Target, ribonuclease VapC: MIVVDTNTIAYLYLNSEKSAQAERLLQHEPHWLAPTLWKSEFRNVLALYLRKNLLTLDDALRIVRQAEALLQQNEYEVSSVQVLQLVAASDCSAYDCEFVALAKLRHIPLITADRKVLQAFPGIARSIEDFLG

Starting nanobody, numbered sequentially: EVQLVESGGGLVQPGGSLTLSCAASGSDFSRLNVAWYRQAPGKKRELVAGINGGGGTHYMDSVKGRFTISRDNAKNSVYLQMNSLRAEDTAVYYCAAFLLSTSRVPKLKPYWGQGTLVTVSS

Backbone model:
Amino acid sequence: MIVVDTNTIAYLYLNSEKSAQAERLLQHEPHWLAPTLWKSEFRNVLALYLRKNLLTLDDALRIVRQAEALLQQNEYEVSSVQVLQLVAASDCSAYDCEFVALAKLRHIPLITADRKVLQAFPGIARSIEDFLG
Amino acid sequence: EVQLVESGGGLVQPGGSLTLSCAASGSDFSRLNVAWYRQAPGKKRELVAGINGGGGTHYMDSVKGRFTISRDNAKNSVYLQMNSLRAEDTAVYYCAAFLLSTSRVPKLKPYWGQGTLVTVSS
Repeated sequence: MIVVDTNTIAYLYLNSEKSAQAERLLQHEPHWLAPTLWKSEFRNVLALYLRKNLLTLDDALRIVRQAEALLQQNEYEVSSVQVLQLVAASDCSAYDCEFVALAKLRHIPLITADRKVLQAFPGIARSIEDFLG
Repeated sequence: EVQLVESGGGLVQPGGSLTLSCAASGSDFSRLNVAWYRQAPGKKRELVAGINGGGGTHYMDSVKGRFTISRDNAKNSVYLQMNSLRAEDTAVYYCAAFLLSTSRVPKLKPYWGQGTLVTVSS
């Protein structure tokens, strides 16, 4: 089991240079966890594409349905105390610290390409490439 | 799978006009979400205008009122009409198409053309 950030989920559905890595990650470890915040962040990613007319509403609804099915029953609330303790101990946002807090609580890695998170929490956060070996 | 061919670039004087064309093949054109990007020397590639499969359009602020994106589904083509051209519009212009795959894990996948050079100079 791993915690993934919203961008790692987005790499599956919105092609980038990290999409192949995200696909290999899913094959290697199919049990992905995230804080419930991921849905709000993912919707905002799709909204940017919609505003630029890079996809239609029907496209966006197909994508979000599949992403929500992937994370079904693997979404968790996180403690405000734990999140704010991580915020106080780093330069990372409260949004980023929700993912770190879940990973710390579950004693599993957070998989992310975010260099700021990787640098701030090296005992918890791992890159996709580092996790795959 | 999707192939894109740009045309219509060239040298033009400031205040002039050009029409860029992007011809698509290899997939159902009505499902393509198409955009024009440009890249000036030493700059990052930037989104200029987009037109989705449903006909919705988007323009970057600096080209609004000067550029018009359109599509012709019968000709499998997207056009960028560029009016009142300025030196700052000089760039290689790229057509991009975004197609949502029909697989079990749907992915919005980009396809890129080779680019066409637009030079705005006296």

All structures and binding changes here come from a computational model assessing predicted interfaces, not from measurement.

## Design 1

Problem: Is predicted binding diminished in the nanobody's H58->D variant?

Solution: Yes, greatly, and the starting nanobody remains the working design. In CDR2, H58 rests against target K52 and hydrogen-bonds to the backbone of target R51. Aspartate might seem suited to these positive neighbours, but it yields no reliable pose, so contacts cannot explain the loss.

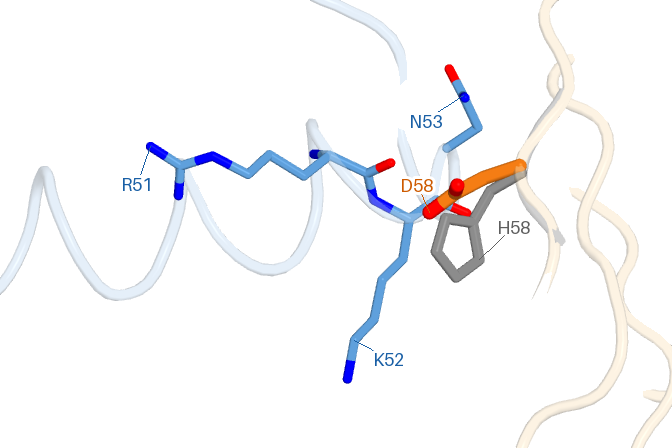
H58->D overlaid on the earlier pose near target R51, K52 and N53, with the old side chain gray, the new one orange and target residues blue. The close-ups each come from a single predicted structure, whose polar contacts are dashed; the description keeps to bonds found in a majority of the models.

## Design 2

Problem: Where does the H58->N variant land relative to the working design?

Solution: About on par in the predictions, so H58 stays. Asparagine keeps the packing on target K52 and trades the hydrogen bond to target R51 for one to target N53. One neutral polar contact apparently stands in for another.

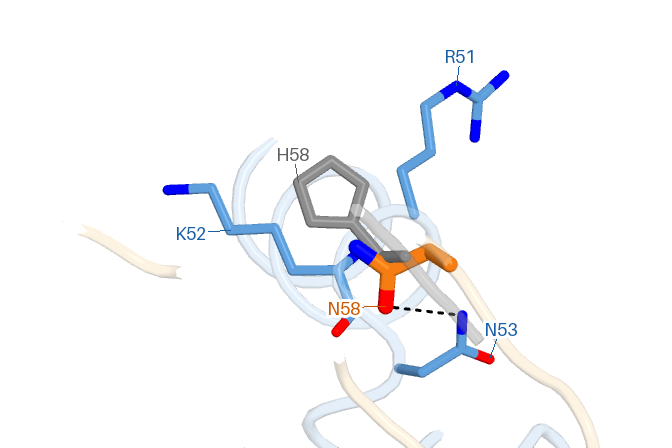
H58->N beside target R51, K52 and N53.

## Design 3

Problem: Characterise the binding outcome of N33->V with L108->F.

Solution: Predicted binding is severely impaired, and neither substitution is kept. N33 in CDR1 hydrogen-bonds to target D59 and the L54 backbone, while L108 in CDR3 nestles against target L14, Y49 and L55. The variant cannot be placed with confidence. Lost hydrogen bonds or crowding by the ring could be responsible, but the two cannot be separated.

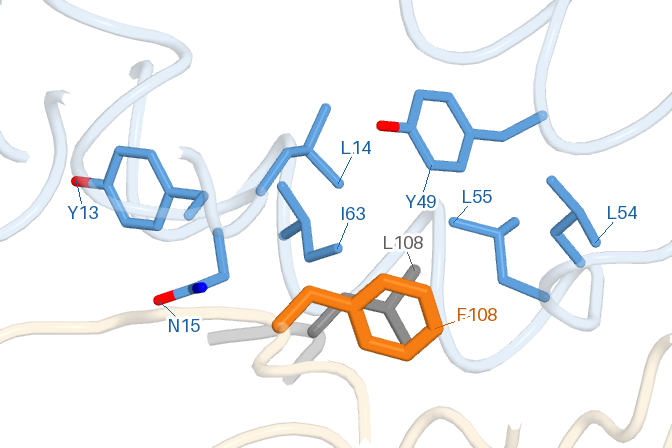
L108->F overlaid on the earlier pose, near target L14, Y49 and L55.

## Design 4

Problem: By your best estimate, does L100->R strengthen, weaken or preserve binding?

Solution: It weakens binding sharply, by the computed estimate, so L100 stays. This CDR3 leucine lies against D59, R62 and I63 on a target helix. Arginine gives no dependable pose, perhaps because it brings a long, positive side chain close to target R62.

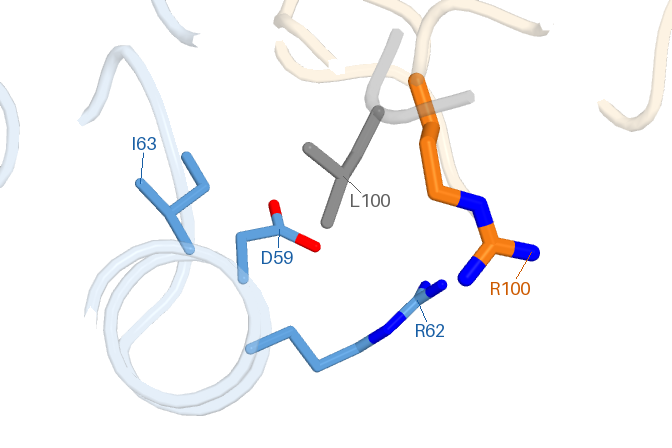
L100->R overlaid on the earlier pose, beside target D59, R62 and I63.

## Design 5

Problem: Judge the L108->V variant: does binding drop?

Solution: No, predicted binding holds roughly steady, and L108 is retained. Leucine pairs its backbone with target Y13 and N15 and packs against target L14, Y49 and L55. Valine keeps only the Y49 contact, but the nanobody adopts a different pose, so the tie does not show that those contacts are dispensable.

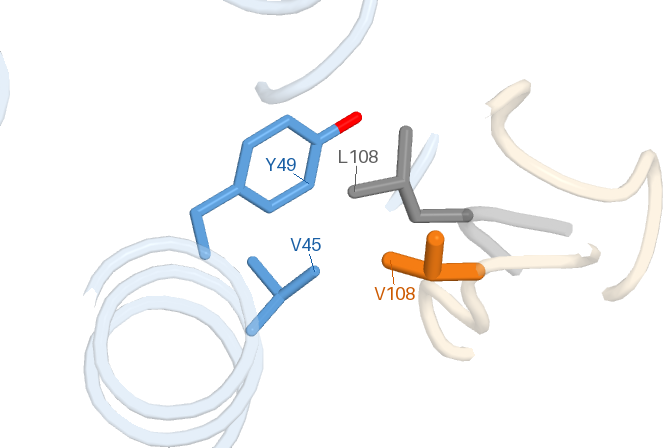
L108->V near target V45 and Y49, with the old binder overlaid on the new pose.

## Design 6

Problem: Is binding diminished in the L100->H variant?

Solution: Yes, heavily, the model predicts, and L100 again stays. Leucine's packing on target D59, R62 and I63 gives way to an uncertain pose. Since histidine and arginine both fare badly, the site probably favors a nonpolar side chain of leucine's shape, and charge repulsion alone is an incomplete explanation.

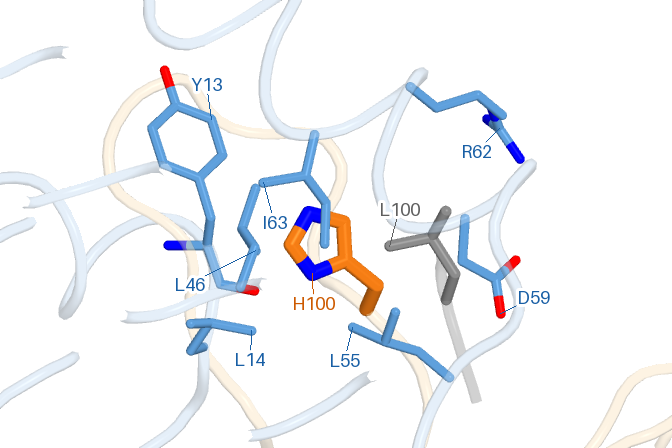
L100->H overlaid on the earlier pose, near target D59, R62 and I63.

## Design 7

Problem: Where does K107->R land relative to the working design?

Solution: Above it in predicted binding, and R107 is carried forward. In CDR3, lysine forms a salt bridge with target E23 and touches target Y13 and N15. Arginine keeps all three, reaches target L14 and S19, and hydrogen-bonds to the target L12 backbone. Its broad guanidinium group likely lets one positive residue serve more partners.

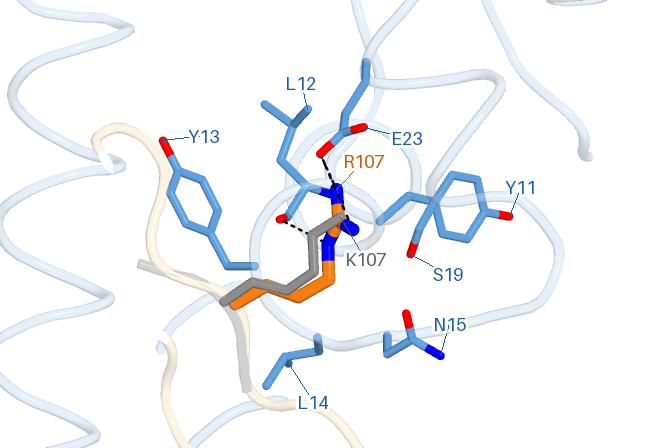
K107->R among target L12, Y13, L14, N15, S19 and E23.

## Design 8

Problem: Characterise the binding outcome of N33->Y.

Solution: Modelled binding is badly impaired, so N33 stays. The small amide fits against target L54 and L55, hydrogen-bonding to the L54 backbone and to target D59. Tyrosine yields no trustworthy pose, plausibly because its ring is too bulky to reproduce those short-range bonds.

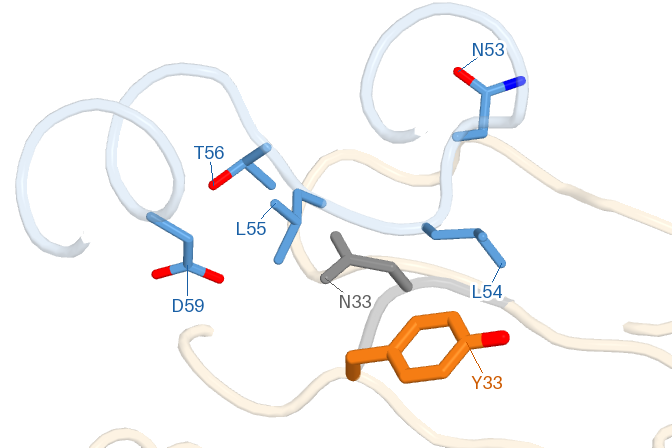
N33->Y beside target L54, L55 and D59.

## Design 9

Problem: Would you estimate that G53->S with F98->Y strengthens, weakens or preserves binding?

Solution: The pair strengthens predicted binding, and both join the working design. Position 53 in CDR2 still only grazes target T56, and the CDR3 ring at 98 still leans on target L54. Elsewhere, binder K109 gains contact with target N15, while binder N33 loses its contacts with target L55 and D59. These shifts do not clearly explain the gain, and neither substitution can be credited alone.

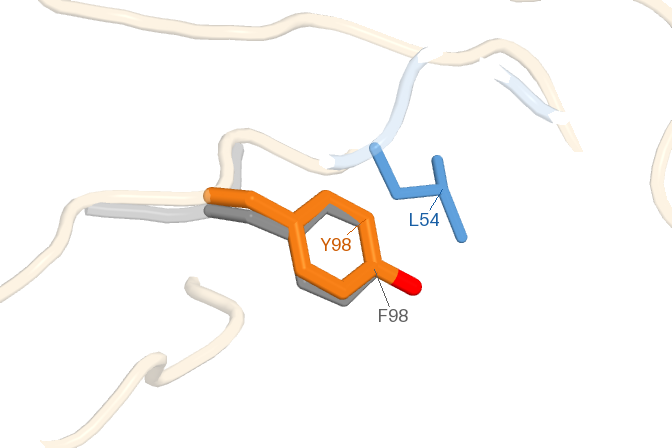
F98->Y beside target L54.

## Design 10

Problem: Judge the Y98->M variant: does binding drop?

Solution: Yes, it is predicted to drop, so Y98 stays. Tyrosine packs against target L54, whereas methionine hardly reaches it. Binder N33 and R107 also lose their hydrogen bonds to the target backbone, although other contacts form. A flat, rigid ring seems to cover L54 better than a flexible chain does.

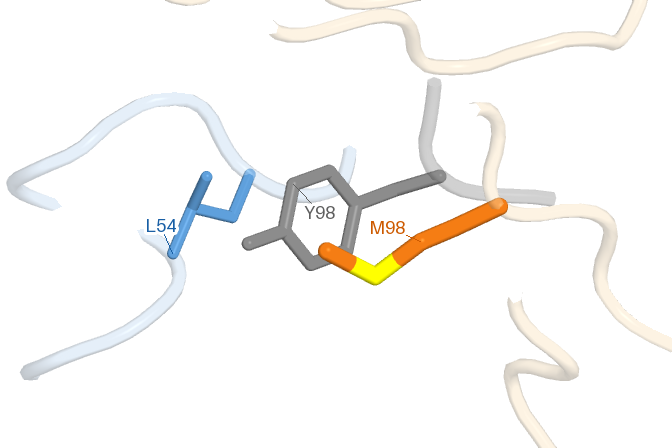
Y98->M beside target L54.

## Design 11

Problem: Is binding diminished in the variant combining G56->S and V105->E?

Solution: Yes, computed binding is much diminished, and both are set aside. Position 56 in CDR2 skims target N53 either way. V105 in CDR3 sits against target L12 and Y13, but glutamate finds no stable contact. Placing a charge at this hydrophobic patch is the likelier cause, though it is not tested alone.

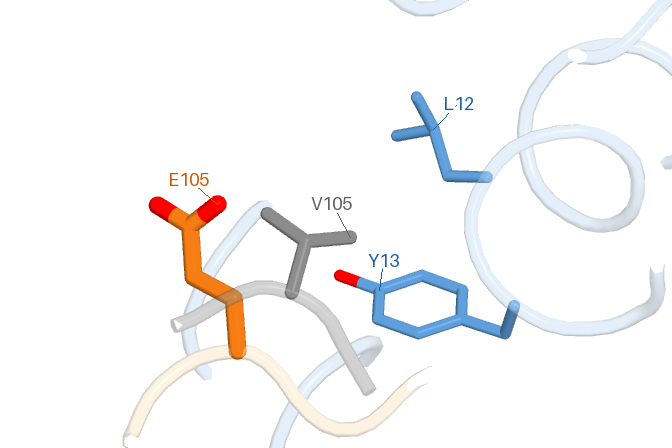
V105->E beside target L12 and Y13.

## Design 12

Problem: Where does the R107->K variant land relative to the working design?

Solution: Below it, by prediction, so R107 stays. Lysine preserves the salt bridge with target E23 but gives up the hydrogen bond to the target L12 backbone and the packing on target L14 and S19. This mirrors Design 7 and suggests that charge is only part of arginine's contribution.

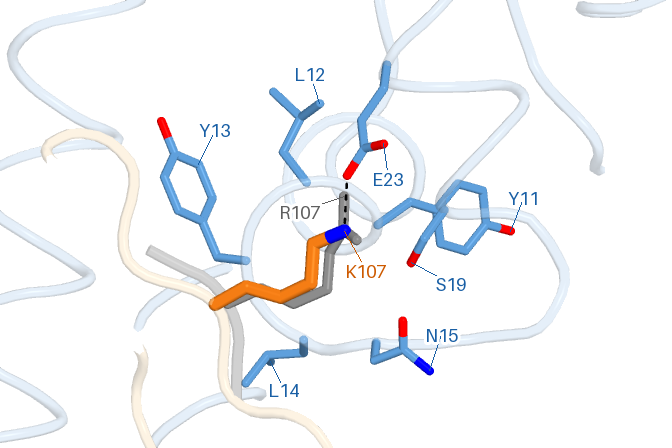
R107->K among target L12, L14, S19 and E23.

## Design 13

Problem: Characterise the binding outcome of G50->F.

Solution: Binding is expected to be greatly impaired, so G50 stays. This CDR2 glycine scarcely meets target K52. Phenylalanine adds packing on target N53 and L54, and some neighbours gain contacts, but binder N33 loses its hold on L54 and framework L47 leaves target K52. The ring probably wedges into a space that needs to stay clear.

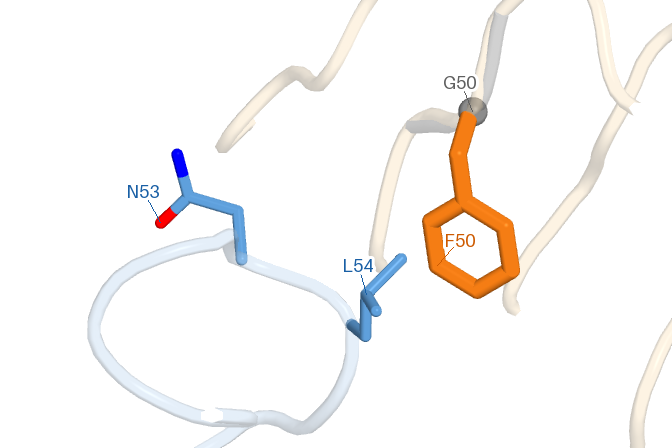
G50->F near target N53 and L54, with the old binder overlaid on the new pose.

## Design 14

Problem: What is your best estimate: does V105->I strengthen, weaken or preserve binding?

Solution: It strengthens binding, by the computed estimate, and I105 enters the working design. Both side chains touch target L12 and Y13, so no new partner accounts for the gain. Isoleucine's extra carbon may cover the hydrophobic patch more fully, which would fit glutamate's failure to settle there.

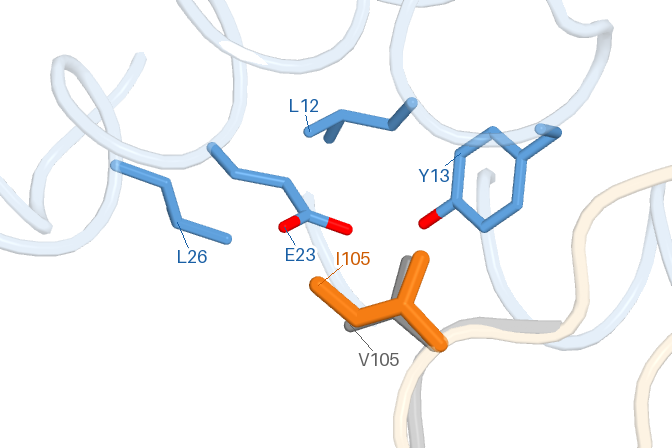
V105->I near target L12, Y13, E23 and L26.

## Design 15

Problem: Judge the R107->T variant: does binding drop?

Solution: Yes, modelled binding drops, and R107 is retained. Threonine keeps the hydrogen bond to the target L12 backbone and the contact with target N15, but loses target Y13, L14, S19 and the E23 salt bridge. Taken with the lysine result, this suggests that the site rewards charge, reach and hydrogen bonding together.

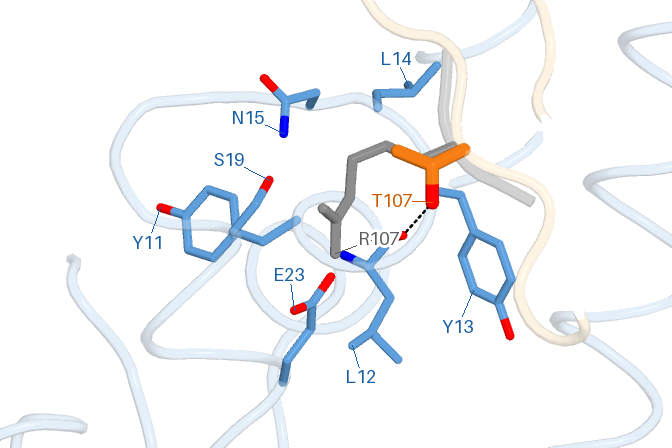
R107->T among target L12, N15, S19 and E23.

## Design 16

Problem: Is binding diminished when N52->L is combined with R107->E?

Solution: Yes, drastically in the prediction, and neither is kept. N52 in CDR2 hydrogen-bonds to target N53 and touches target T56, while binder R107 pairs with target E23. No convincing pose emerges for the variant. Leucine's side chain cannot hydrogen-bond and glutamate may repel E23, so either or both could be responsible.

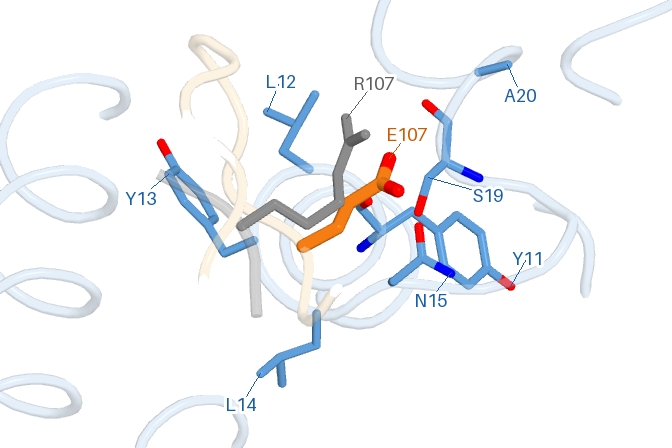
R107->E overlaid on the earlier pose, near target L12, Y13, N15 and S19.

## What the predictions favor

The best design overall carries G53->S, F98->Y, V105->I and K107->R. It has a confidently modelled interface and is predicted to bind far better than the starting nanobody.

Its sequence: EVQLVESGGGLVQPGGSLTLSCAASGSDFSRLNVAWYRQAPGKKRELVAGINSGGGTHYMDSVKGRFTISRDNAKNSVYLQMNSLRAEDTAVYYCAAYLLSTSRIPRLKPYWGQGTLVTVSS

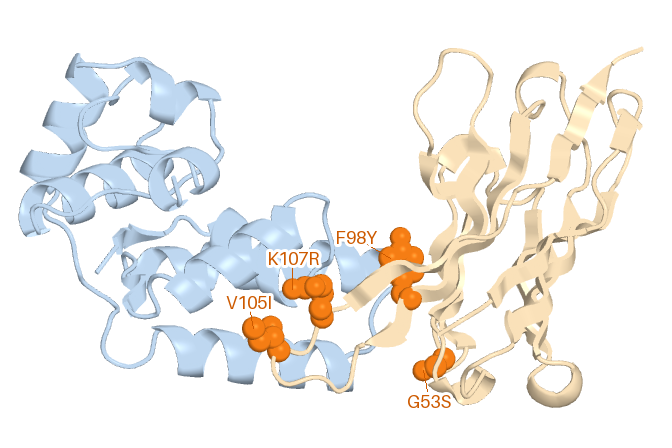
The final complex, with the target pale blue, the binder pale orange and side chains that differ from the start as orange spheres.

CDR3 carries much of the interface. The predictions favor arginine at binder position 107, linking target E23 with the L12 backbone, and isoleucine at 105 against target L12 and Y13. They also favor leucine at 100 along the helix bearing target I63, and an aromatic ring at 98 over target L54, with tyrosine's advantage seen only alongside binder S53. Binder L108 supplies backbone pairing and hydrophobic packing, although valine ties with it in another pose.

Against the target stretch from K52 to T56, the preference is for compact, largely neutral binder residues: asparagine at 33 and probably 52, histidine or asparagine at 58, and glycine at 50.

The predictions argue against bulky rings at binder positions 33 and 50, aspartate at 58, methionine at 98, arginine or histidine at 100, and shorter side chains at 107. Glutamate at 105 or 107 also looks unfavorable, though each appears only with a second substitution.